The surface of ClpS that this nanobody covered ran from an exposed loop onto neighboring helices, with an acidic rim beside a patch of hydrophobic and aromatic side chains. ClpS is an adaptor for the ATP-dependent Clp protease, and this one is from Bacteroidota. All structures and binding effects described here were predicted, not measured.

Target sequence: MNTPHIHIYAAVKPEEEHDVDVLTDVQQPWSLIVWNDEVNTFDWVIETLVDVCGHSEEQAEQCALMIHFKGKYAVKNGDYDTLKPMCDAITERGIGATVETVADK

Starting nanobody: QVQLQESGGGLVQPGGSLRLSCAASGFTVSNDIMNWVRQAPGEGREWVSSIIGKKGSIYYADSVKGRFTIARDNVKNTLYLLMDSLKSDDTAVYYCARIIRSGRMKDDASTSWGQGTQVTVSS

Predicted structure:
Amino acid sequence: MNTPHIHIYAAVKPEEEHDVDVLTDVQQPWSLIVWNDEVNTFDWVIETLVDVCGHSEEQAEQCALMIHFKGKYAVKNGDYDTLKPMCDAITERGIGATVETVADK
Amino acid sequence: QVQLQESGGGLVQPGGSLRLSCAASGFTVSNDIMNWVRQAPGEGREWVSSIIGKKGSIYYADSVKGRFTIARDNVKNTLYLLMDSLKSDDTAVYYCARIIRSGRMKDDASTSWGQGTQVTVSS
């Protein structure tokens, strides 16, 4: 006598997802944070943000000011899969960067 | 020796105006990044505005946009902050700061600060 194996594929109903999670996804809950340091110049940070993140020179200058005065700044928001390659390219250039779920100012 | 001296602070009523000055010596204000930064009692420093390089590109914090105007006089080697529509939240010590673009990003390596001038906005 064989006991049938019932494979229960637990698909959680999408309608039970948290409203906060849905809003977070729509509002791009990830931030690319760039950190100040004692090694990199203003010009190098600006050039990196233009080249890696596609910022205008004006946007990159403003980001560099904020990184300098605040110690860190969220230079771009978006999906993790979009931001992670940018973060890696920035860190390959010797600039500290992280991808975080909440912008840290 | 690089020196920055702020002046023009004072007591003003809400809605009032002030003009801050920063006399600079030992460098040329049009060659560097010139900044206004403020510090309210018990708070960290808050960037206010910058004017950068010979192009004179100008940037403002959102909290002061439309109310404050940064300017410089290259003949007098002086930076200005024209403050209009002042609010109690603008109460702070205002600092002039110089940053060398080719210098390191940390304050100690490439940033020079003035002594600050007090702005107090109260009724």

Numbering is sequential along each chain rather than by an antibody scheme. At the outset, binder CDR3 lay along target residues D37 to D43, CDR2 faced target E58, E61 and L65, and framework residues covered target F69. Every mutation below was made in the binder.

## Step 1: I52T/S57H/R101K

I52T/S57H/R101K came out about level with the start in the prediction and was not kept. Binder T52 replaced a packing contact on target E61 with a hydrogen bond, and binder H57 reached target E58. Lysine at 101 preserved the salt bridges to target D43 and E61, so it appeared to be a reasonable stand-in for arginine.

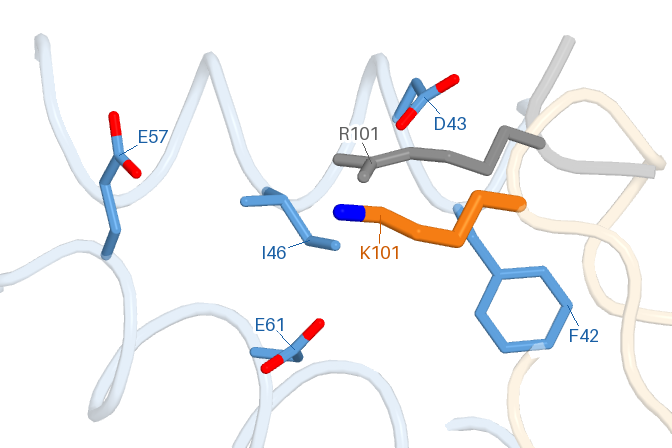
R101K beside target F42, D43, I46, E57 and E61, with the old side chain gray, the new one orange and target residues blue. In every panel, a dashed line is a polar contact in that particular model; the text counts only contacts that most of the models share.

## Step 2: N35Y/Y59H/R101W

N35Y/Y59H/R101W was predicted to weaken binding and was dropped. Beforehand, binder N35 had touched target F69, binder Y59 had hydrogen-bonded to target E61, and binder R101 had paired with the acidic rim. The variant could not be placed reliably, so no new contacts were available to explain the loss.

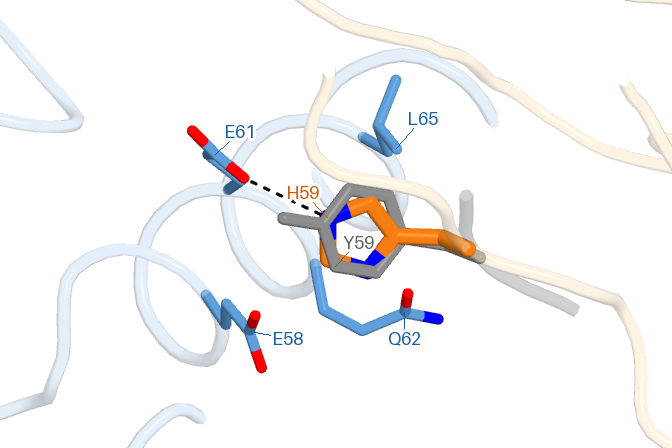
Y59H with target E58, E61, Q62 and L65.

## Step 3: N35S/R104W

N35S/R104W was computed to be roughly neutral, and the start remained the working design. Serine still touched target F69. Tryptophan gave up the arginine's hydrogen bond to the target E38 backbone and lay along V39, N40 and T41 of the same loop, possibly an even trade.

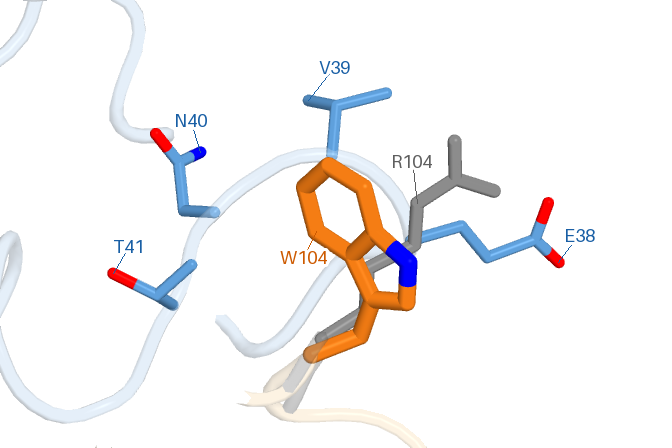
R104W with target E38, V39, N40 and T41.

## Step 4: N31D/R101K

N31D/R101K was predicted to be harmless, with no gain to carry forward. Binder position 31 made no lasting target contact in either form. This time the lysine bridged only to target D43, which suggested that the salt bridge to target E61 was dispensable.

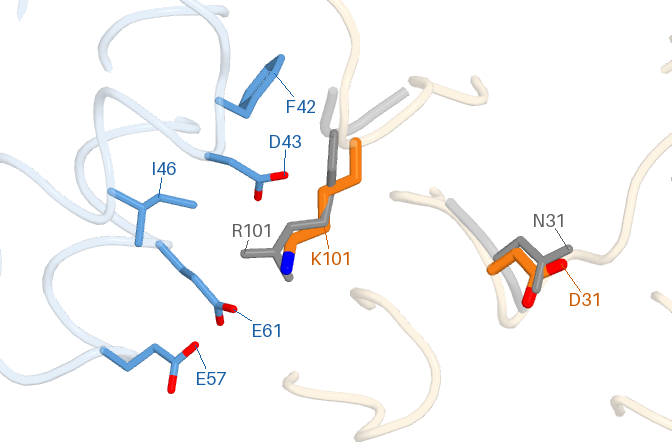
R101K and N31D with target F42, D43, I46, E57 and E61.

## Step 5: S57H/G103A/K106D

S57H/G103A/K106D came out ahead in the prediction and became the working design. Where serine had only grazed target E61, binder H57 hydrogen-bonded to target E58 and E61. Binder A103 formed a main-chain hydrogen bond with target F42, and binder K55 gained a salt bridge to target E57.

Binder D106 looked less comfortable, losing the backbone bond to target D37 and putting a negative charge near target E38. The new polar contacts may have outweighed that, but no single mutation could be credited.

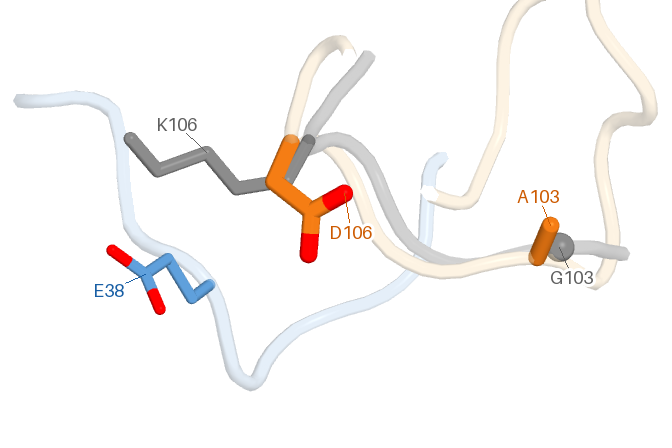
K106D and G103A with target E38, the old binder overlaid on the new pose.

## Step 6: N35Y/Y59F/A103L

N35Y/Y59F/A103L left predicted binding about unchanged and was not adopted. The binder shifted, and its Y35 met target L65 in place of F69. Lacking a hydroxyl, binder F59 lost the hydrogen bonds to target E58 and E61 and rested on Q62. New contacts from binder S50 and I52 to that glutamine may have compensated, while binder L103 kept the backbone bond to target F42.

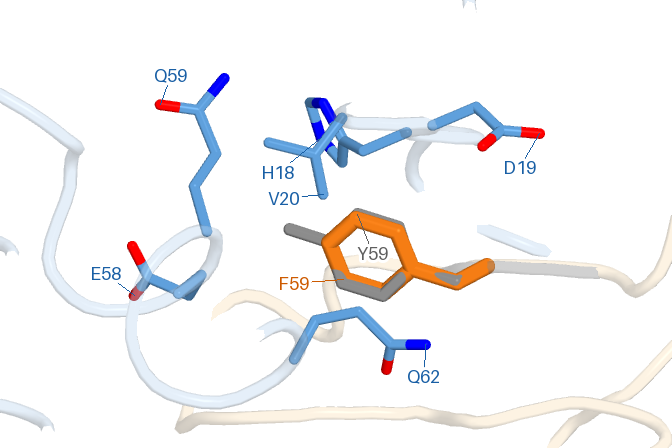
Y59F with target H18, D19, V20, E58, Q59 and Q62, the old binder overlaid on the new pose.

## Step 7: T111I

T111I alone was computed to make little difference, so the working design kept threonine. Both side chains only brushed target H68, leaving the more hydrophobic isoleucine little to bury against in this model.

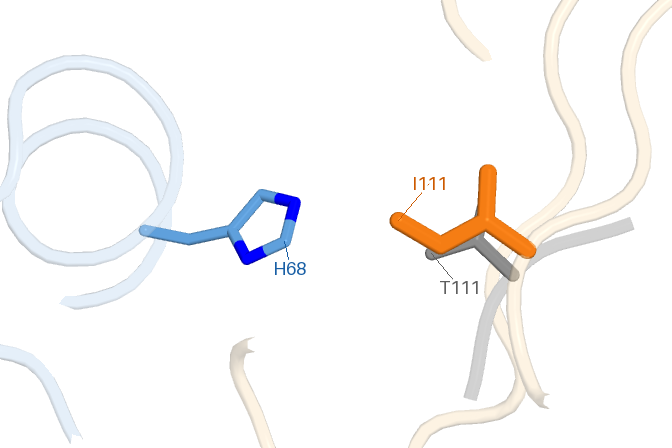
T111I with target H68.

## Step 8: I100D/R101Y

I100D/R101Y came out behind in the prediction and was discarded. Tyrosine lay against target D43 and I46 and hydrogen-bonded to E61, but the arginine's salt bridges and its backbone bonds to target F42 and D43 were gone. Binder position 100 stayed at the edge of target F42, though an added carboxylate may have suited this acidic surface poorly. Either mutation could have been responsible.

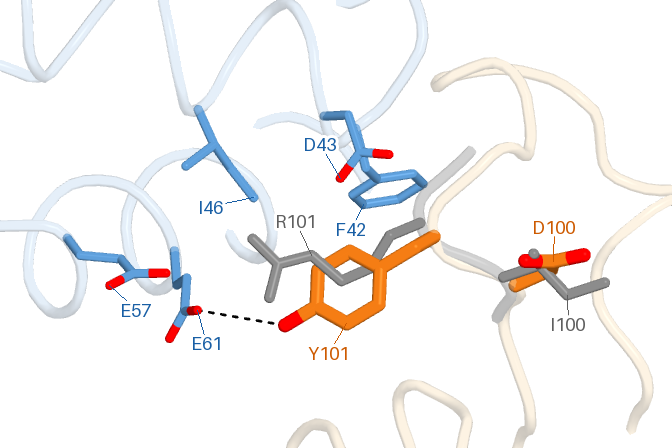
R101Y and I100D with target F42, D43, I46, E57 and E61.

## Step 9: H57R/R104M

H57R/R104M was computed to be unfavorable and was not kept. Binder R57 exchanged the histidine's hydrogen bonds for salt bridges to target E57 and E61, while binder K55 lost its own bridge to target E57. Methionine at 104 spread along target E38 to T41. The contacts did not clearly explain the loss, although the two basic CDR2 residues may have competed for one glutamate.

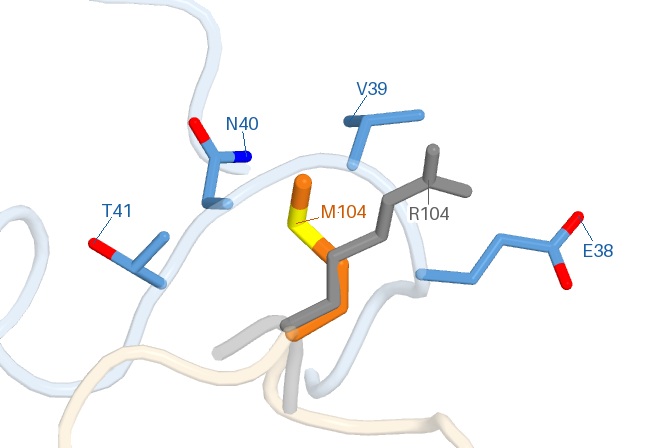
R104M with target E38, V39, N40 and T41.

## Step 10: I52S/T111I

I52S/T111I was predicted to strengthen binding, and both mutations entered the working design. Serine offered target E61 a hydrogen bond where isoleucine had offered only hydrocarbon, plausibly a better match for a carboxylate. Binder I111 now settled against target H68, and binder I33 moved from target F42 to E61 and L65.

Since T111I had been neutral in step 7, the gain probably came from I52S or from the pairing.

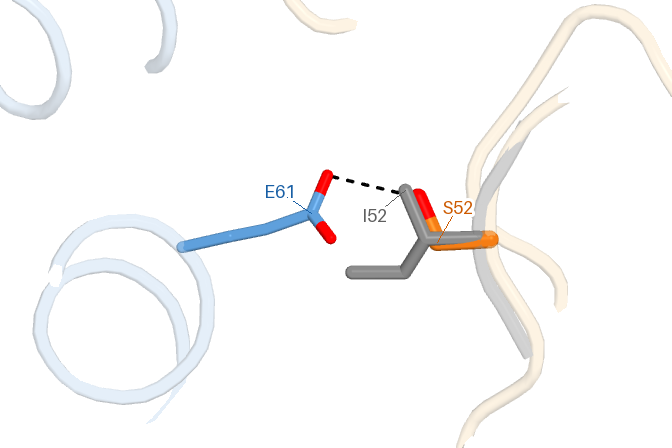
I52S with target E61, the old binder overlaid on the new pose.

## Step 11: A103G

The reversion A103G came out about even in the prediction, and alanine stayed. Glycine made the same main-chain hydrogen bond to target F42, as leucine had in step 6. That bond evidently did not require the alanine methyl group.

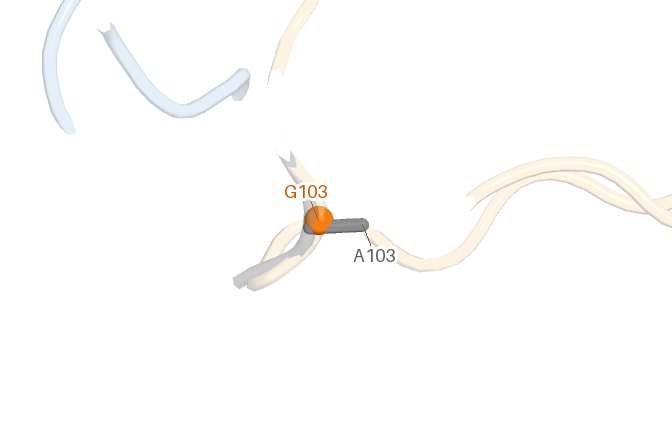
A103G, with no target residue near enough to be drawn.

## Step 12: N31D/R101P/D106K

N31D/R101P/D106K was predicted to be very harmful and was rejected. In the model, proline retained the backbone contacts at 101 but lost the packing against target F42 and I46 and the salt bridges to D43, E57 and E61. Binder D31 remained off the interface, and binder K106 removed a like-charge pairing and regained the backbone bond to target D37. That left proline as the likeliest cause, though it was not tested alone.

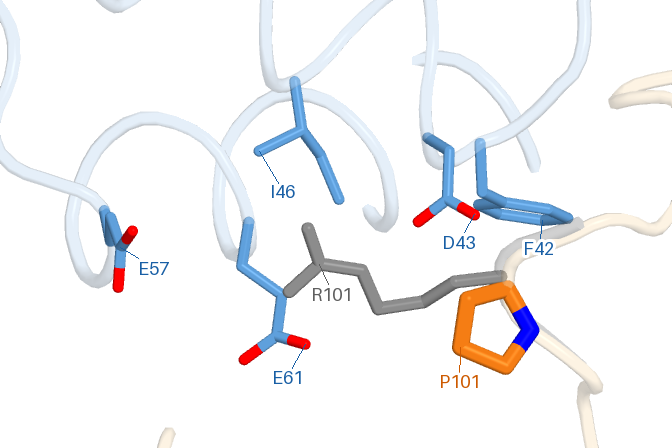
R101P with target F42, D43, I46, E57 and E61.

## Step 13: R101H/A103W/M105A

R101H/A103W/M105A fell far behind the working design in the prediction and was dropped. No trustworthy pose emerged, so only the old contacts offered clues. Binder M105 had nestled among target T41, F42, V45, A64, I67 and H68, and alanine would presumably leave that pocket largely empty. Losing the arginine's salt bridges or adding a bulky tryptophan could also have mattered.

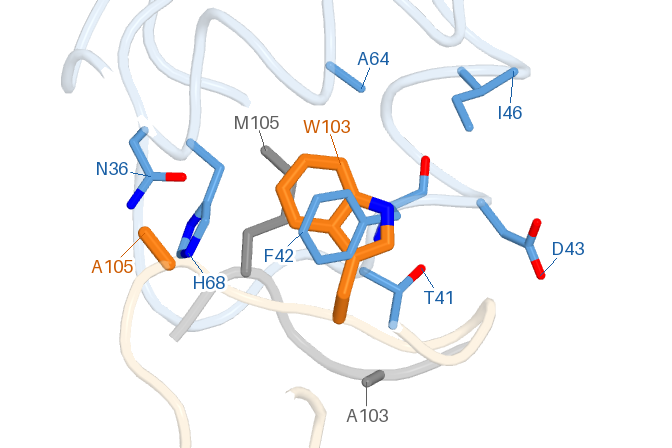
M105A and A103W with target N36, T41, F42, D43, I46, A64 and H68, the variant overlaid on the earlier design's pose.

## Step 14: R104F/D107W

R104F/D107W was predicted to weaken binding, leaving the working design as it was. Phenylalanine followed target V39 to T41 without the arginine's hydrogen bond to the E38 backbone. Tryptophan covered target H68 and F69, where aspartate had hardly reached H68, but binder M105 lost its backbone hydrogen bond to that histidine. The extra aromatic contact may not have repaid the disturbance around the methionine.

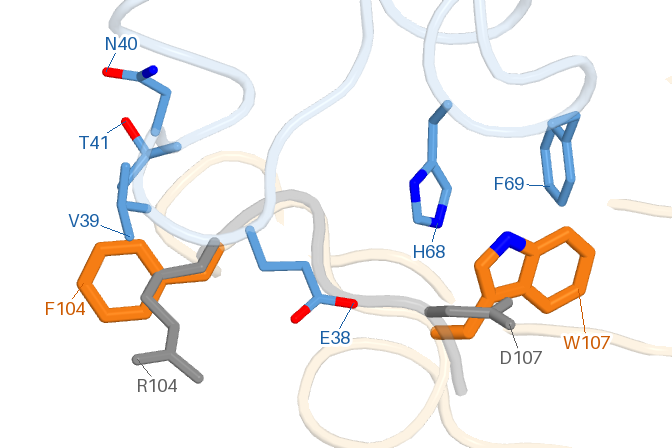
R104F and D107W with target E38, V39, N40, T41, H68 and F69.

## Step 15: R101Y

R101Y on its own was computed to be favorable and was carried forward. Tyrosine kept the backbone bonds to target F42 and D43, lay across D43, I46 and E61, and hydrogen-bonded to E61. The arginine's salt bridges disappeared, but binder K55 recovered its bridge to target E57.

A ring with a polar tip seemed to suit this partly greasy, partly acidic site. The contrast with step 8 cast suspicion on I100D, although the working design had also acquired I52S/T111I in between.

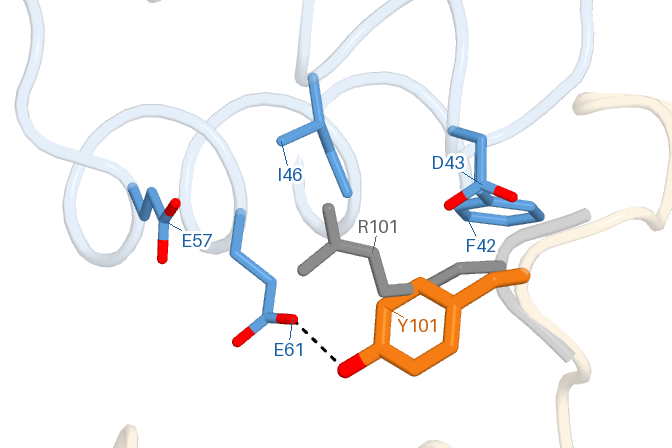
R101Y with target F42, D43, I46, E57 and E61.

## Step 16: Y101S

Y101S was predicted to weaken binding greatly, so tyrosine stayed. Serine preserved the backbone bonds and hydrogen-bonded to target D43, but no longer reached target I46 or E61. The bridge from binder K55 to target E57 also went. This single change suggested that backbone pairing was not enough, and that the site needed a longer side chain.

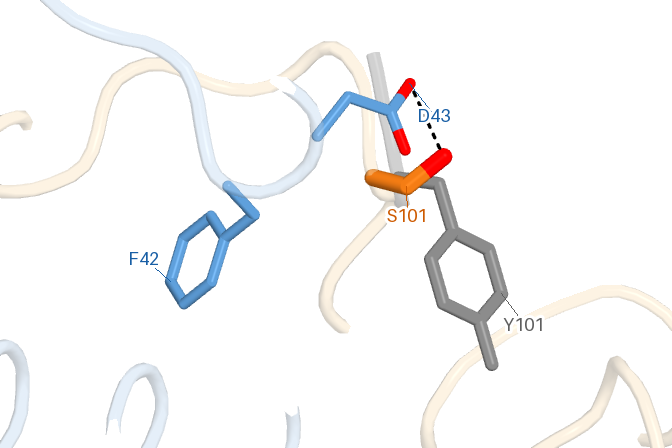
Y101S with target F42 and D43, the old binder overlaid on the new pose.

## Step 17: S52H/Y101P/R104N

S52H/Y101P/R104N was computed to be strongly unfavorable and was set aside. Histidine touched target E61 without the serine's hydrogen bond, while asparagine stayed against target E38 and V39. Proline lost all the tyrosine's side-chain contacts with target D43, I46 and E61. Given steps 12 and 16, that was probably the main cost.

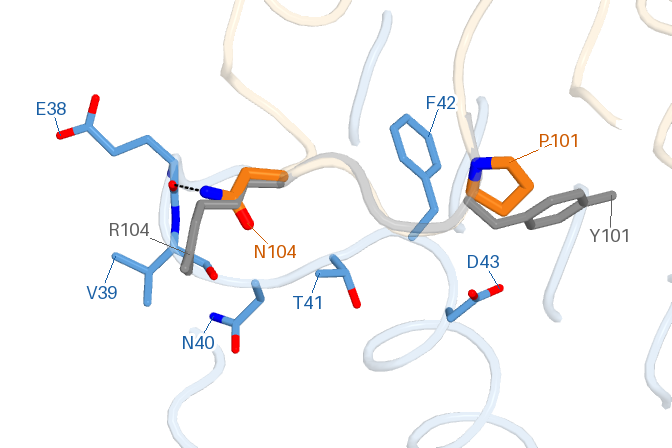
Y101P and R104N with target E38 through D43, the old binder overlaid on the new pose.

## The final design and what the target wants

The best design was the one from step 15, carrying I52S/S57H/R101Y/G103A/K106D/T111I. It came out far ahead of the start in the prediction, with a confidently modelled interface.

Final nanobody: QVQLQESGGGLVQPGGSLRLSCAASGFTVSNDIMNWVRQAPGEGREWVSSISGKKGHIYYADSVKGRFTIARDNVKNTLYLLMDSLKSDDTAVYYCARIIYSARMDDDASISWGQGTQVTVSS

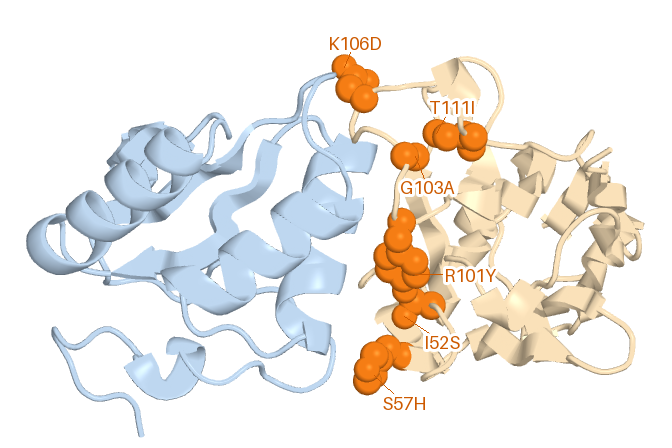
The final complex, with the target pale blue, the binder pale orange and side chains that differ from the start shown as orange spheres.

The predictions favored a CDR3 that paired its backbone with target N40, F42 and D43 and carried a long side chain at 101. Tyrosine beat arginine in the direct comparison, and lysine appeared comparable to arginine. Binder M105 filled the pocket between target F42 and H68, though its contribution was never isolated. Binder V37, W47 and I99, never varied, supplied hydrophobic cover around target F69, while binder position 103 accepted glycine or alanine.

Along the acidic rim, the favored CDR2 offered hydroxyls from S52 and Y59 to target E61, a histidine at 57 against target E58, and a lysine at 55 paired with target E57. Adding salt bridges or aromatic contacts did not by itself ensure better predicted binding. The clearest things to avoid were serine or proline at binder position 101. With less certainty, because they came in combinations, the predictions also argued against shortening M105, an acid at 100 and a bulky ring at 107.